A minibinder against Bacteroides galactokinase: review of the interface around a helix tryptophan

The most distinctive feature of this site is a tryptophan, a broad aromatic surface on a helix where a binder can lay greasy side chains. It belongs to galactokinase from Bacteroides, a member of the enzyme family that phosphorylates galactose; the chain used here may be one domain of the protein.

Target sequence, galactokinase: MPDFEIGIFFSGLTRSLVNSDYNLRVYECKTAAWNILAYADQPLKTFDKTFLRDIPKESFEKTRDIMPARFSRRAEHFYSEYRRVRQGVTAWETGNLQLFGKLSFDSCESSIHNYECGSPELIAIYNIMHKLSGVYGGRFSGAGFKGAVIALVDPAYKESIEAEVTRQYLAQFPEYEMTFKTYWVKPDDGARFIEN

That tryptophan is W34. Around it on the target lie Y27, L24 and F47, which are also largely greasy, while D21 and E28 bring negative charge and R70 brings positive charge. A loop through I66, M67 and P68 closes one edge. The binder is a minibinder of 82 residues.

Starting binder sequence: MDILEFLEELAKKNGDIEVLASFDPGEDSPSGVKRAIVIRVGNKPVMLNVKKRVFSIEYDNKEDFEKLIEALKEFGPEVEEF

Predicted starting complex, target first:
């Protein structure tokens, strides 16, 4: 596996309030699942028991162009993200950092455009970061980081990446000058991606 | 009468309409949605997003939802259709 470091770019949003449409997206995914069943002439369940995870991808493929586009985008994200996670595990286990990085970019693009999630702050950091030389991959975190973007970087570019993300982000969001923060984690430090 | 009460009454009078779910995303939702209501018309669901002064609804086939849309337009707020 190539040498790499992980950058963590906190947007600076410090309030505990979650400013997200998380539950709206959950209901949109359930509505997408209902649409697939209805348009494929399949037996309907009660809404509370209707989930994309119970519907074969093939049923979505047959119906994706004949249901409302928003629900098709939610389903597209669900099925493609499932595939990307499985491919990502394989890429990581085989040391293919380039493929793993690309899958993370594709995941973030789908999160932004198909699932329509991410705060303006996170999307801005991502849009700056993914264009920079030396960034293998990255996406904003949904795993309990309040307003963080995770980047997988070539250590040779670490300083230029941090400087340019900081410059562009704070030009766009000067209100976070005091709370925007970057942390770096090295794999050999036992950053312990699997410990705590 | 709020929109959820209105839709429940509409469903009582129209056997092919049913309110399946509703929830409130919150005041500081980035999308501006104050309430989302999932409604079945016949065998097809649609989501109604209630914003400050606007109902937002997206459908693939207008004919499937005409009765619902007409009722929403009579209720009051502007109806944005997609």
């Amino acid at each position: 596996m190539p040498d790499f470091e992980i950058g963590i770019f906190f947007s600076g949003l410090t309030r505990s309030l979650v400013n997200s449409d998380y539950n709206l997206r959950v209901y949109e995914c359930k509505t997408a699942a209902w649409n697939i069943l209805a348009y494929a002439d399949q037996p309907l369940k009660t809404f509370d028991k209707t989930f994309l995870r119970d519907i074969p991808k093939e049923s979505f493929e047959k119906t994706r162009d004949i249901m409302p586009a928003r629900f098709s985008r939610r389903a597209e994200h669900f099925y493609s993200e499932y595939r990307r996670v499985r491919q990502g595990v394989t890429a990581w286990e085989t040391g293919n950092l380039q493929l793993f990085g690309k899958l993370s970019f594709d995941s973030c693009e789908s999160s932004i455009h198909n699932y329509e999630c991410g705060s303006p702050e996170l999307i801005a950091i991502y849009n700056i970061m993914h264009k920079l030389s030396g960034v293998y991959g990255g996406r904003f975190s949904g795993a309990g980081f309040k307003g963080a973007v995770i980047a997988l970087v070539d250590p040779a570019y670490k300083e230029s990446i941090e400087a340019e993300v900081t410059r562009q982000y704070l030009a766009q969001f000067p209100e976070y000058e005091m709370t925007f923060k970057t942390y770096w984690v090295k794999p050999d430090d036992g950053a312990r991606f699997i410990e705590n | 009468m709020d929109i959820l009460e209105f839709l429940e009454e509409l469903a009582k009078k129209n056997g092919d309409i049913e309110v399946l779910a509703s929830f409130d995303p919150g005041e500081d939702s980035p999308s501006g949605v104050k309430r989302a209501i999932v409604i079945r018309v016949g065998n097809k669901p649609v989501m109604l997003n209630v914003k400050k002064r606007v109902f937002s609804i997206e459908y693939d086939n207008k004919e499937d939802f005409e009765k619902l849309i007409e009722a929403l337009k009579e209720f009051g707020p502007e109806v944005e259709e997609f």

In the starting model, binder residues L20, A21, F23, V38 and M47 cover the greasy patch. Binder S29 and S31 hydrogen-bond to target D21, and binder E58 pairs with target R70. The structures are computed, and so is every verdict on whether an edit raises, lowers or preserves binding; nothing here is measured. Each variant is compared with the baseline, the best design so far.

The first variant carries two edits, F to V at position 23 and S to P at position 31. In the baseline, F23 lies against target N23, L24 and Y27, and S31 hydrogen-bonds to target D21 through both its backbone and its side chain. Under these edits, the interface with the target is predicted to become weaker, and the baseline stands. The model settles on no trustworthy placement for either new residue. Valine offers less surface than phenylalanine and proline lacks serine's hydroxyl, so either edit could contribute; the pair cannot be separated.

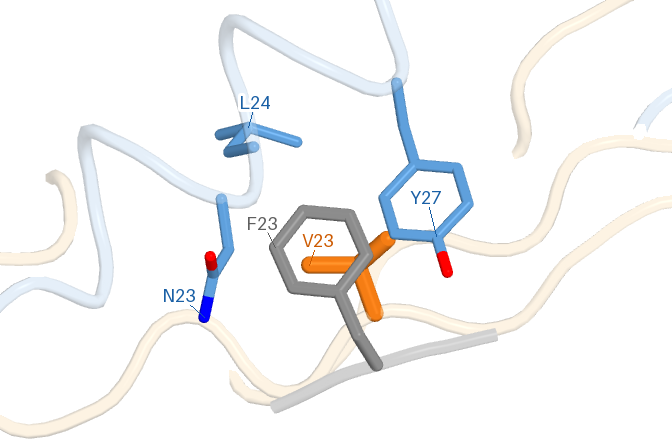
Close-up of F to V at position 23, near target N23, L24 and Y27; the old side chain is gray, the new one orange and the target blue. These views use one predicted model apiece and draw its polar contacts as dashes; the discussion ignores those that don't recur across predictions.

The next variant combines L to I at position 20 with K to E at position 44. L20 sits on target W34 and F47, while K44 rests against target Y39. The two edits together are predicted to impair binding, and the baseline is kept. Neither new side chain has a reliable modelled position, so the contacts do not explain the result. The lysine edit reverses a charge and the leucine edit keeps a greasy residue, but nothing here shows which one matters.

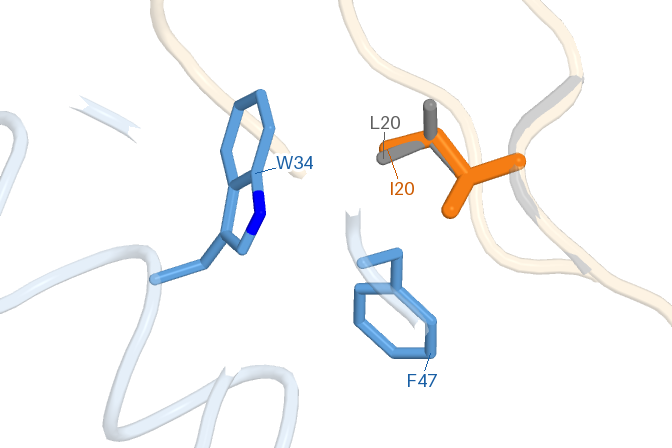
Close-up of L to I at position 20, laid onto the earlier design's pose, with target W34 and F47.

At position 49 the edit is N to Q. N49 is marginal in the baseline, only grazing target L24 and R70. The N49Q variant is predicted to bind about as strongly as the baseline, which does not change. Q49 gains a modelled hydrogen bond to target E28, while P30 elsewhere on the binder loses its contact with target N19. The gain and the loss may roughly offset each other.

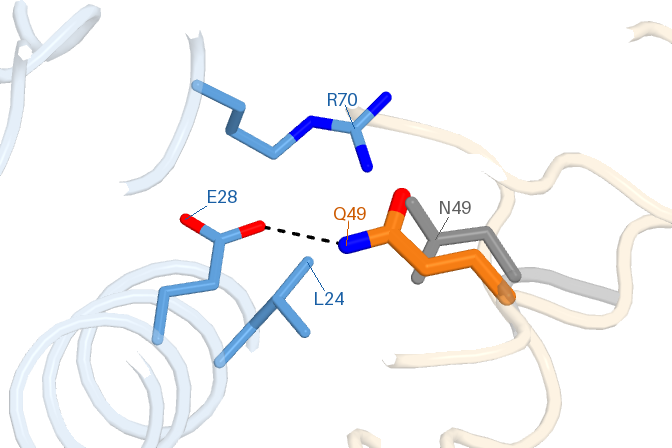
Close-up of N to Q at position 49, with target L24, E28 and R70.

M to E at position 47 changes the middle of the greasy patch, where M47 lies against target Y27, E28 and F71. In the presence of this edit, binding to the target appears diminished in the prediction, and M47 stays. The model gives E47 no dependable placement. A likely reason is that a negative charge suits neither the aromatic neighbors nor nearby E28.

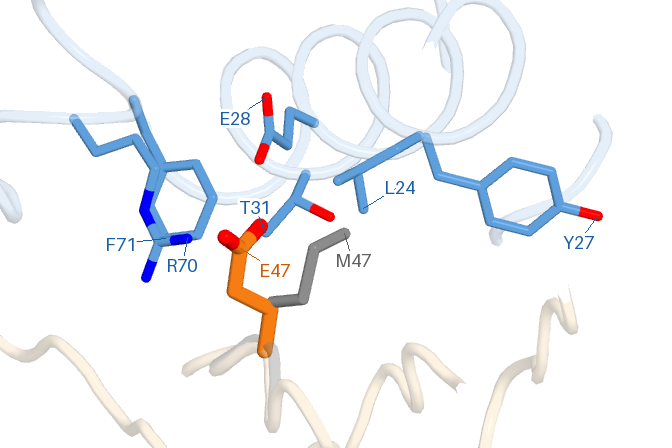
Close-up of M to E at position 47, laid onto the earlier design's pose, with target L24, Y27, E28, T31, R70 and F71.

The same methionine is changed again, this time M to F, together with D to N at position 28. D28 makes a backbone hydrogen bond to target N19. Per the model, binding after these edits, relative to the baseline, moves downward, and neither is carried forward. No confident contacts can be read for N28 or F47. Phenylalanine is greasy like methionine, so lost greasiness is not an obvious explanation at position 47, and the cause stays open.

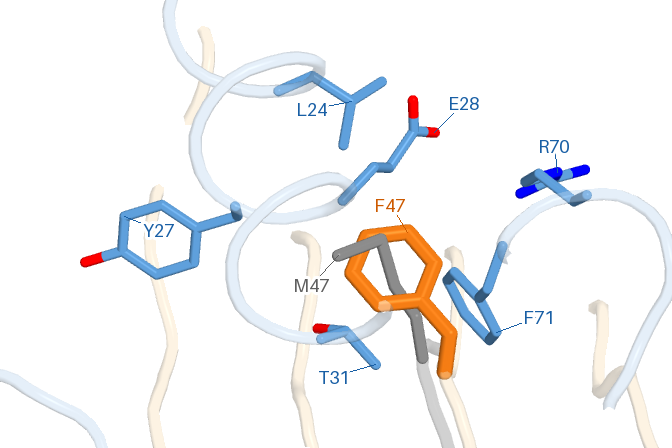
Close-up of M to F at position 47, with target L24, Y27, E28, T31, R70 and F71.

Two edits toward the edge of the site come next: N to K at position 43 and D to N at position 60. N43 has only slight contact with target W34, A38 and L44, while D60 rests on target M67 and P68. With both edits, the predicted affinity of the binder for the target rises by a large margin, so K43 and N60 enter the baseline. The side chain of N60 now hydrogen-bonds to the backbone of target I66 and touches I66 and M67; K43 still has only slight contact with W34 and A38. The new hydrogen bond is the clearest change, but the gain belongs to the pair.

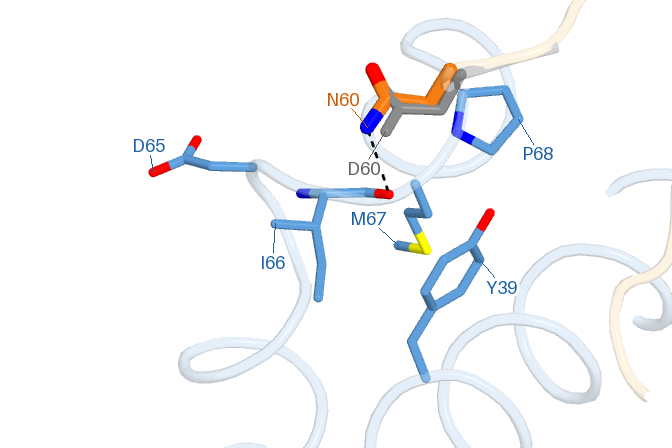
Close-up of D to N at position 60, with target Y39, D65, I66, M67 and P68.

The following variant has S to T at position 29 and E to L at position 58. S29 hydrogen-bonds to target D21. E58 forms a salt bridge with target R70, hydrogen-bonds to the backbone of A69 and R70, and lies against P68 and R70. Under this pair of edits, the interface is predicted to become much weaker, and the baseline is unchanged. T29 keeps the bond to D21 and adds contact with target S20, whereas L58 keeps only greasy contact, with R70 and F71. The lost charge pairing is a plausible reason, though this variant alone cannot prove it.

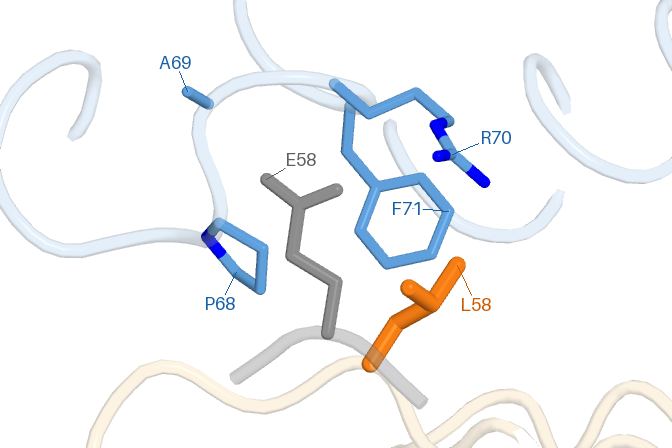
Close-up of E to L at position 58, with target P68, A69, R70 and F71.

E to L at position 58 is then modelled by itself, with E58 starting from the same salt bridge and hydrogen bonds. This edit is predicted to impair binding severely, and E58 remains. The model finds no firm position for L58. The edit is therefore enough on its own for a large predicted loss, most simply because leucine cannot answer the charge of R70.

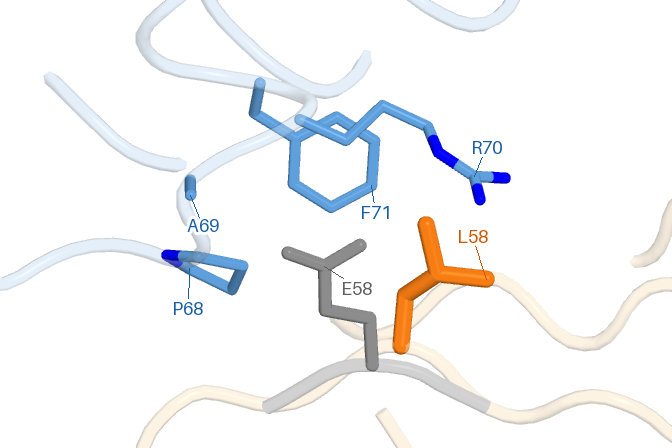
Close-up of E to L at position 58 as a single edit, with target P68, A69, R70 and F71.

At position 45 the edit is P to L. In the current baseline, P45 contacts target W34 and N35. The P45L variant is predicted to bind the target more strongly, and L45 joins the baseline. It keeps both contacts and adds a backbone hydrogen bond to N35. Binder A21 and V38 also shift toward W34 and away from F47. Leucine's backbone is freer to hydrogen-bond than proline's, which may account for part of the gain.

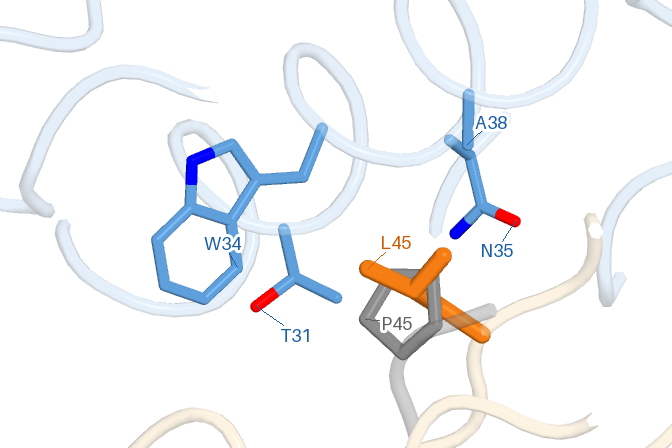
Close-up of P to L at position 45, with target T31, W34, N35 and A38.

Position 58 returns with E to D, which keeps the negative charge but shortens the side chain. E58 still holds R70 by a salt bridge and the backbone of A69 and R70 by hydrogen bonds. In the presence of D58, binding to the target appears diminished in the prediction, and E58 is retained. The salt bridge survives, but the hydrogen bonds to the target backbone disappear, and binder F23 loses contact with target L24. The shorter side chain probably reaches less well.

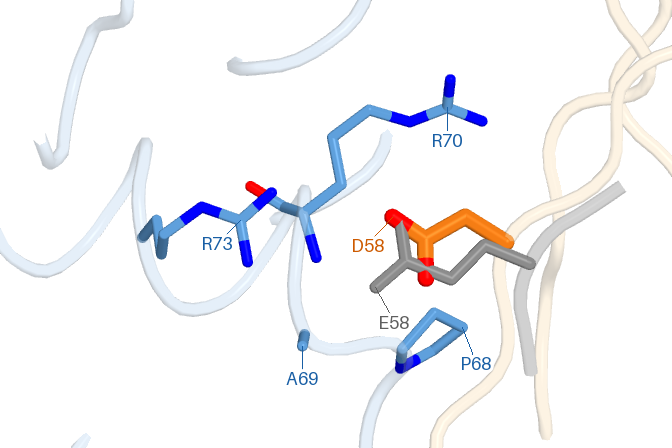
Close-up of E to D at position 58, with target P68, A69, R70 and R73.

P to E at position 30 replaces a proline that lies against target D21. Per the model, binding after this edit, relative to the baseline, moves neither up nor down, and P30 stays. E30 makes a backbone hydrogen bond to D21 but also brings a like charge close to it. Those two effects may cancel.

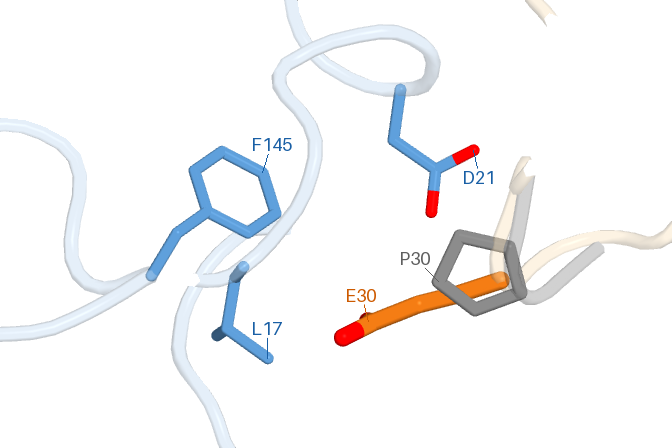
Close-up of P to E at position 30, with target L17, D21 and F145.

At position 28 the edit is D to G. In this baseline, D28 has little more than a passing contact with target S20. With G28, the predicted affinity of the binder for the target stays where it was, and D28 is kept. G28 makes equally slight contact with N19 and S20, so little seems to be lost with the side chain.

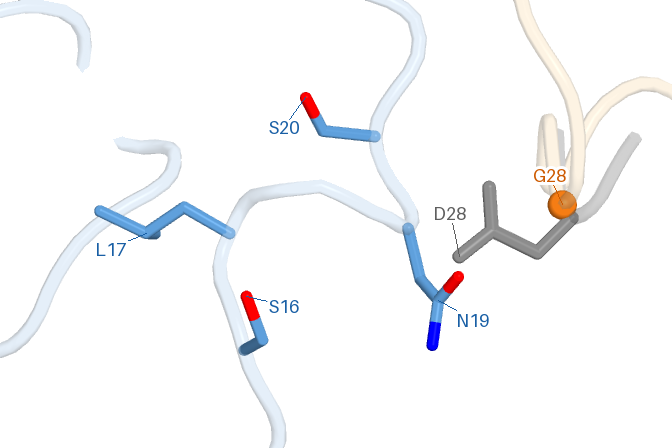
Close-up of D to G at position 28, with target S16, L17, N19 and S20.

The next variant pairs A to L at position 36 with S to E at position 56. A36 only grazes target L24, and S56 has no lasting contact with the target. Under these edits, the interface is predicted to become weaker, and neither is adopted. L36 gains contact with L24 and Y27, but binder F23 loses L24 and binder V38 loses T31; E56 finds no steady partner. The larger leucine may displace its neighbors, though the two edits are not separated.

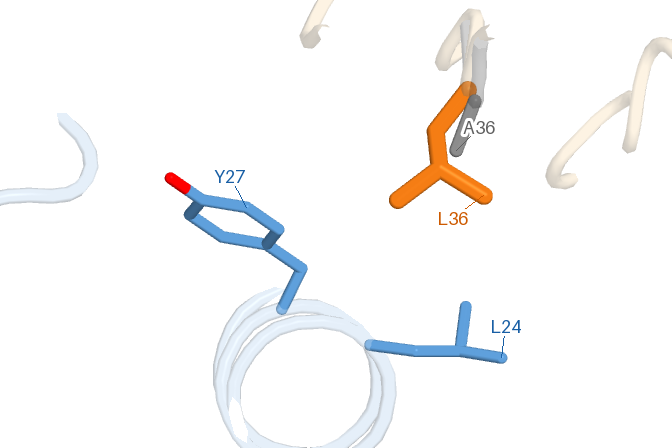
Close-up of A to L at position 36, with target L24 and Y27.

S to E at position 56 appears again, now with L to A at position 45. L45 contacts target W34 and N35 and holds the backbone hydrogen bond to N35. Together these edits are predicted to improve binding by a large margin, and both A45 and E56 enter the baseline. A45 keeps W34 and the backbone bond, E56 forms a salt bridge with target R70, and binder L20 and A21 regain contact with F47. Opposite charges suit E56 and R70, but the credit is shared with A45.

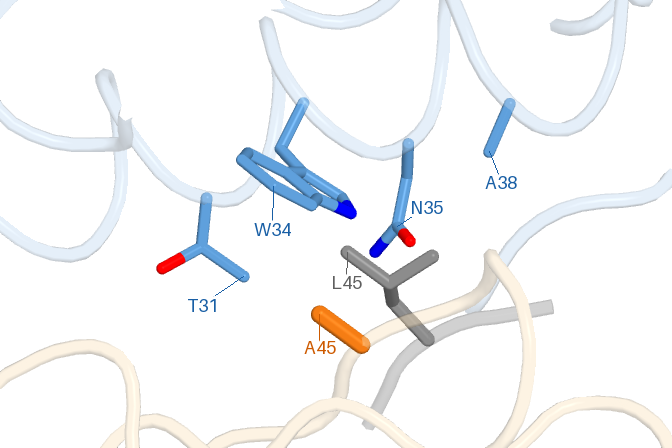
Close-up of L to A at position 45, with target T31, W34, N35 and A38.

Two tryptophans follow, V to W at position 46 and N to W at position 60. V46 has only a slight contact with target F71, while N60 hydrogen-bonds to the backbone of I66 and touches I66, M67 and P68. The double variant is predicted to bind far less strongly, and the baseline holds. W60 lies against N35, M67 and P68 but loses the hydrogen bond, W46 finds no steady contact, and the salt bridge from E56 to R70 disappears. Bulk at these positions may disturb the fit, though the edits' shares are unknown.

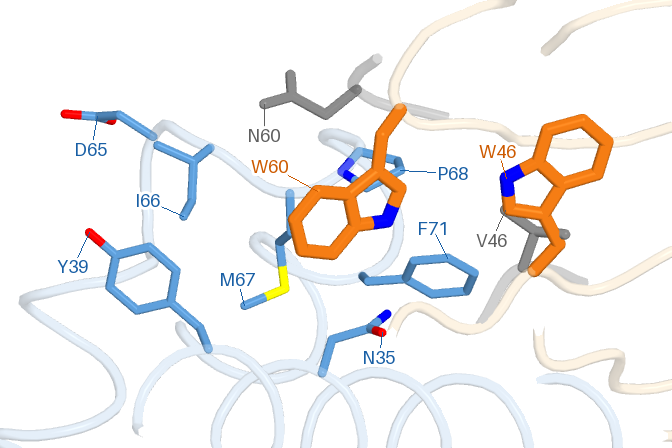
Close-up of V to W at position 46 and N to W at position 60, with target N35, Y39, D65, I66, M67, P68 and F71.

Another double variant has E to Y at position 56 and E to V at position 58, replacing both binder acids that pair with target R70. In the presence of these edits, predicted binding appears diminished, and both glutamates stay. Neither Y56 nor V58 keeps a steady contact with the target. Losing both negative charges opposite R70 is the likely reason.

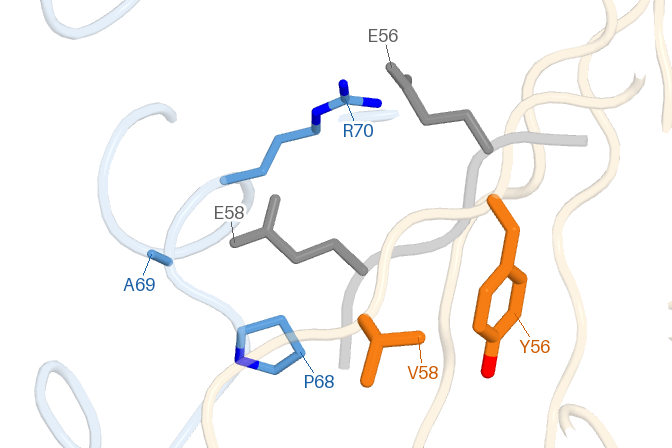
Close-up of E to Y at position 56 and E to V at position 58, with target P68, A69 and R70.

The best design is therefore the baseline carrying K43, A45, E56 and N60. It is predicted to bind far better than the starting design, and its modelled interface is confident. In that model K43 also forms a salt bridge with target D41.

Final binder sequence: MDILEFLEELAKKNGDIEVLASFDPGEDSPSGVKRAIVIRVGKKAVMLNVKKRVFEIEYNNKEDFEKLIEALKEFGPEVEEF

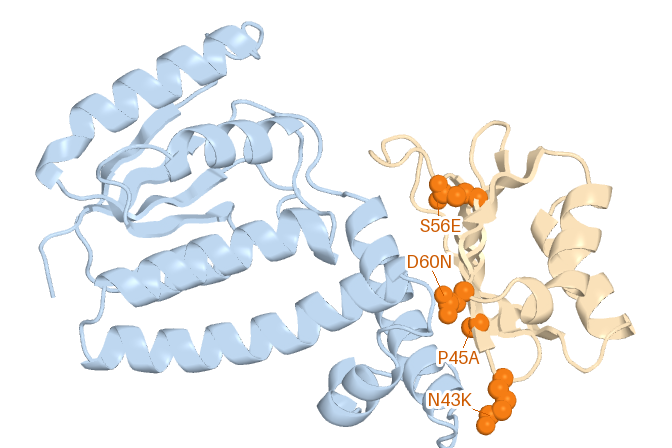
The whole final complex, with the target pale blue, the binder pale orange and the side chains that differ from the start shown as orange spheres.

What this target wants, as far as the predictions go, is a greasy center with well-placed charge at its rim. Position 58 is the clearest case: it favors glutamate, whose charge and length both seem to matter, since leucine alone costs a great deal and aspartate alone also loses. Valine there loses too, though alongside a change at position 56. A second glutamate at 56 can also reach target R70, but its predicted benefit is seen only together with A45, and it did not prevent the loss that came with L36.

Over target Y27, E28 and F71, the predictions favor keeping methionine at 47. Glutamate loses there on its own; phenylalanine loses only in company with N28, so the case against it is weaker. L20 and F23 cover the greasy patch in the final model, but their replacements were tested only in pairs. Near W34 and N35, position 45 favors a residue that allows the backbone hydrogen bond: leucine improves on proline, and alanine works well alongside E56. At 60, asparagine appears to suit the loop around I66, while tryptophan, paired with W46, does not; K43 arrived with N60, so its own value is unproven.

Positions 28, 30 and 49 look tolerant, since G28, E30 and Q49 each leave the prediction level, and they are poor places to expect large gains. The predictions advise against removing the negative charge opposite R70 or putting one against the greasy patch at 47, and they urge caution with bulky residues at 36, 46 and 60.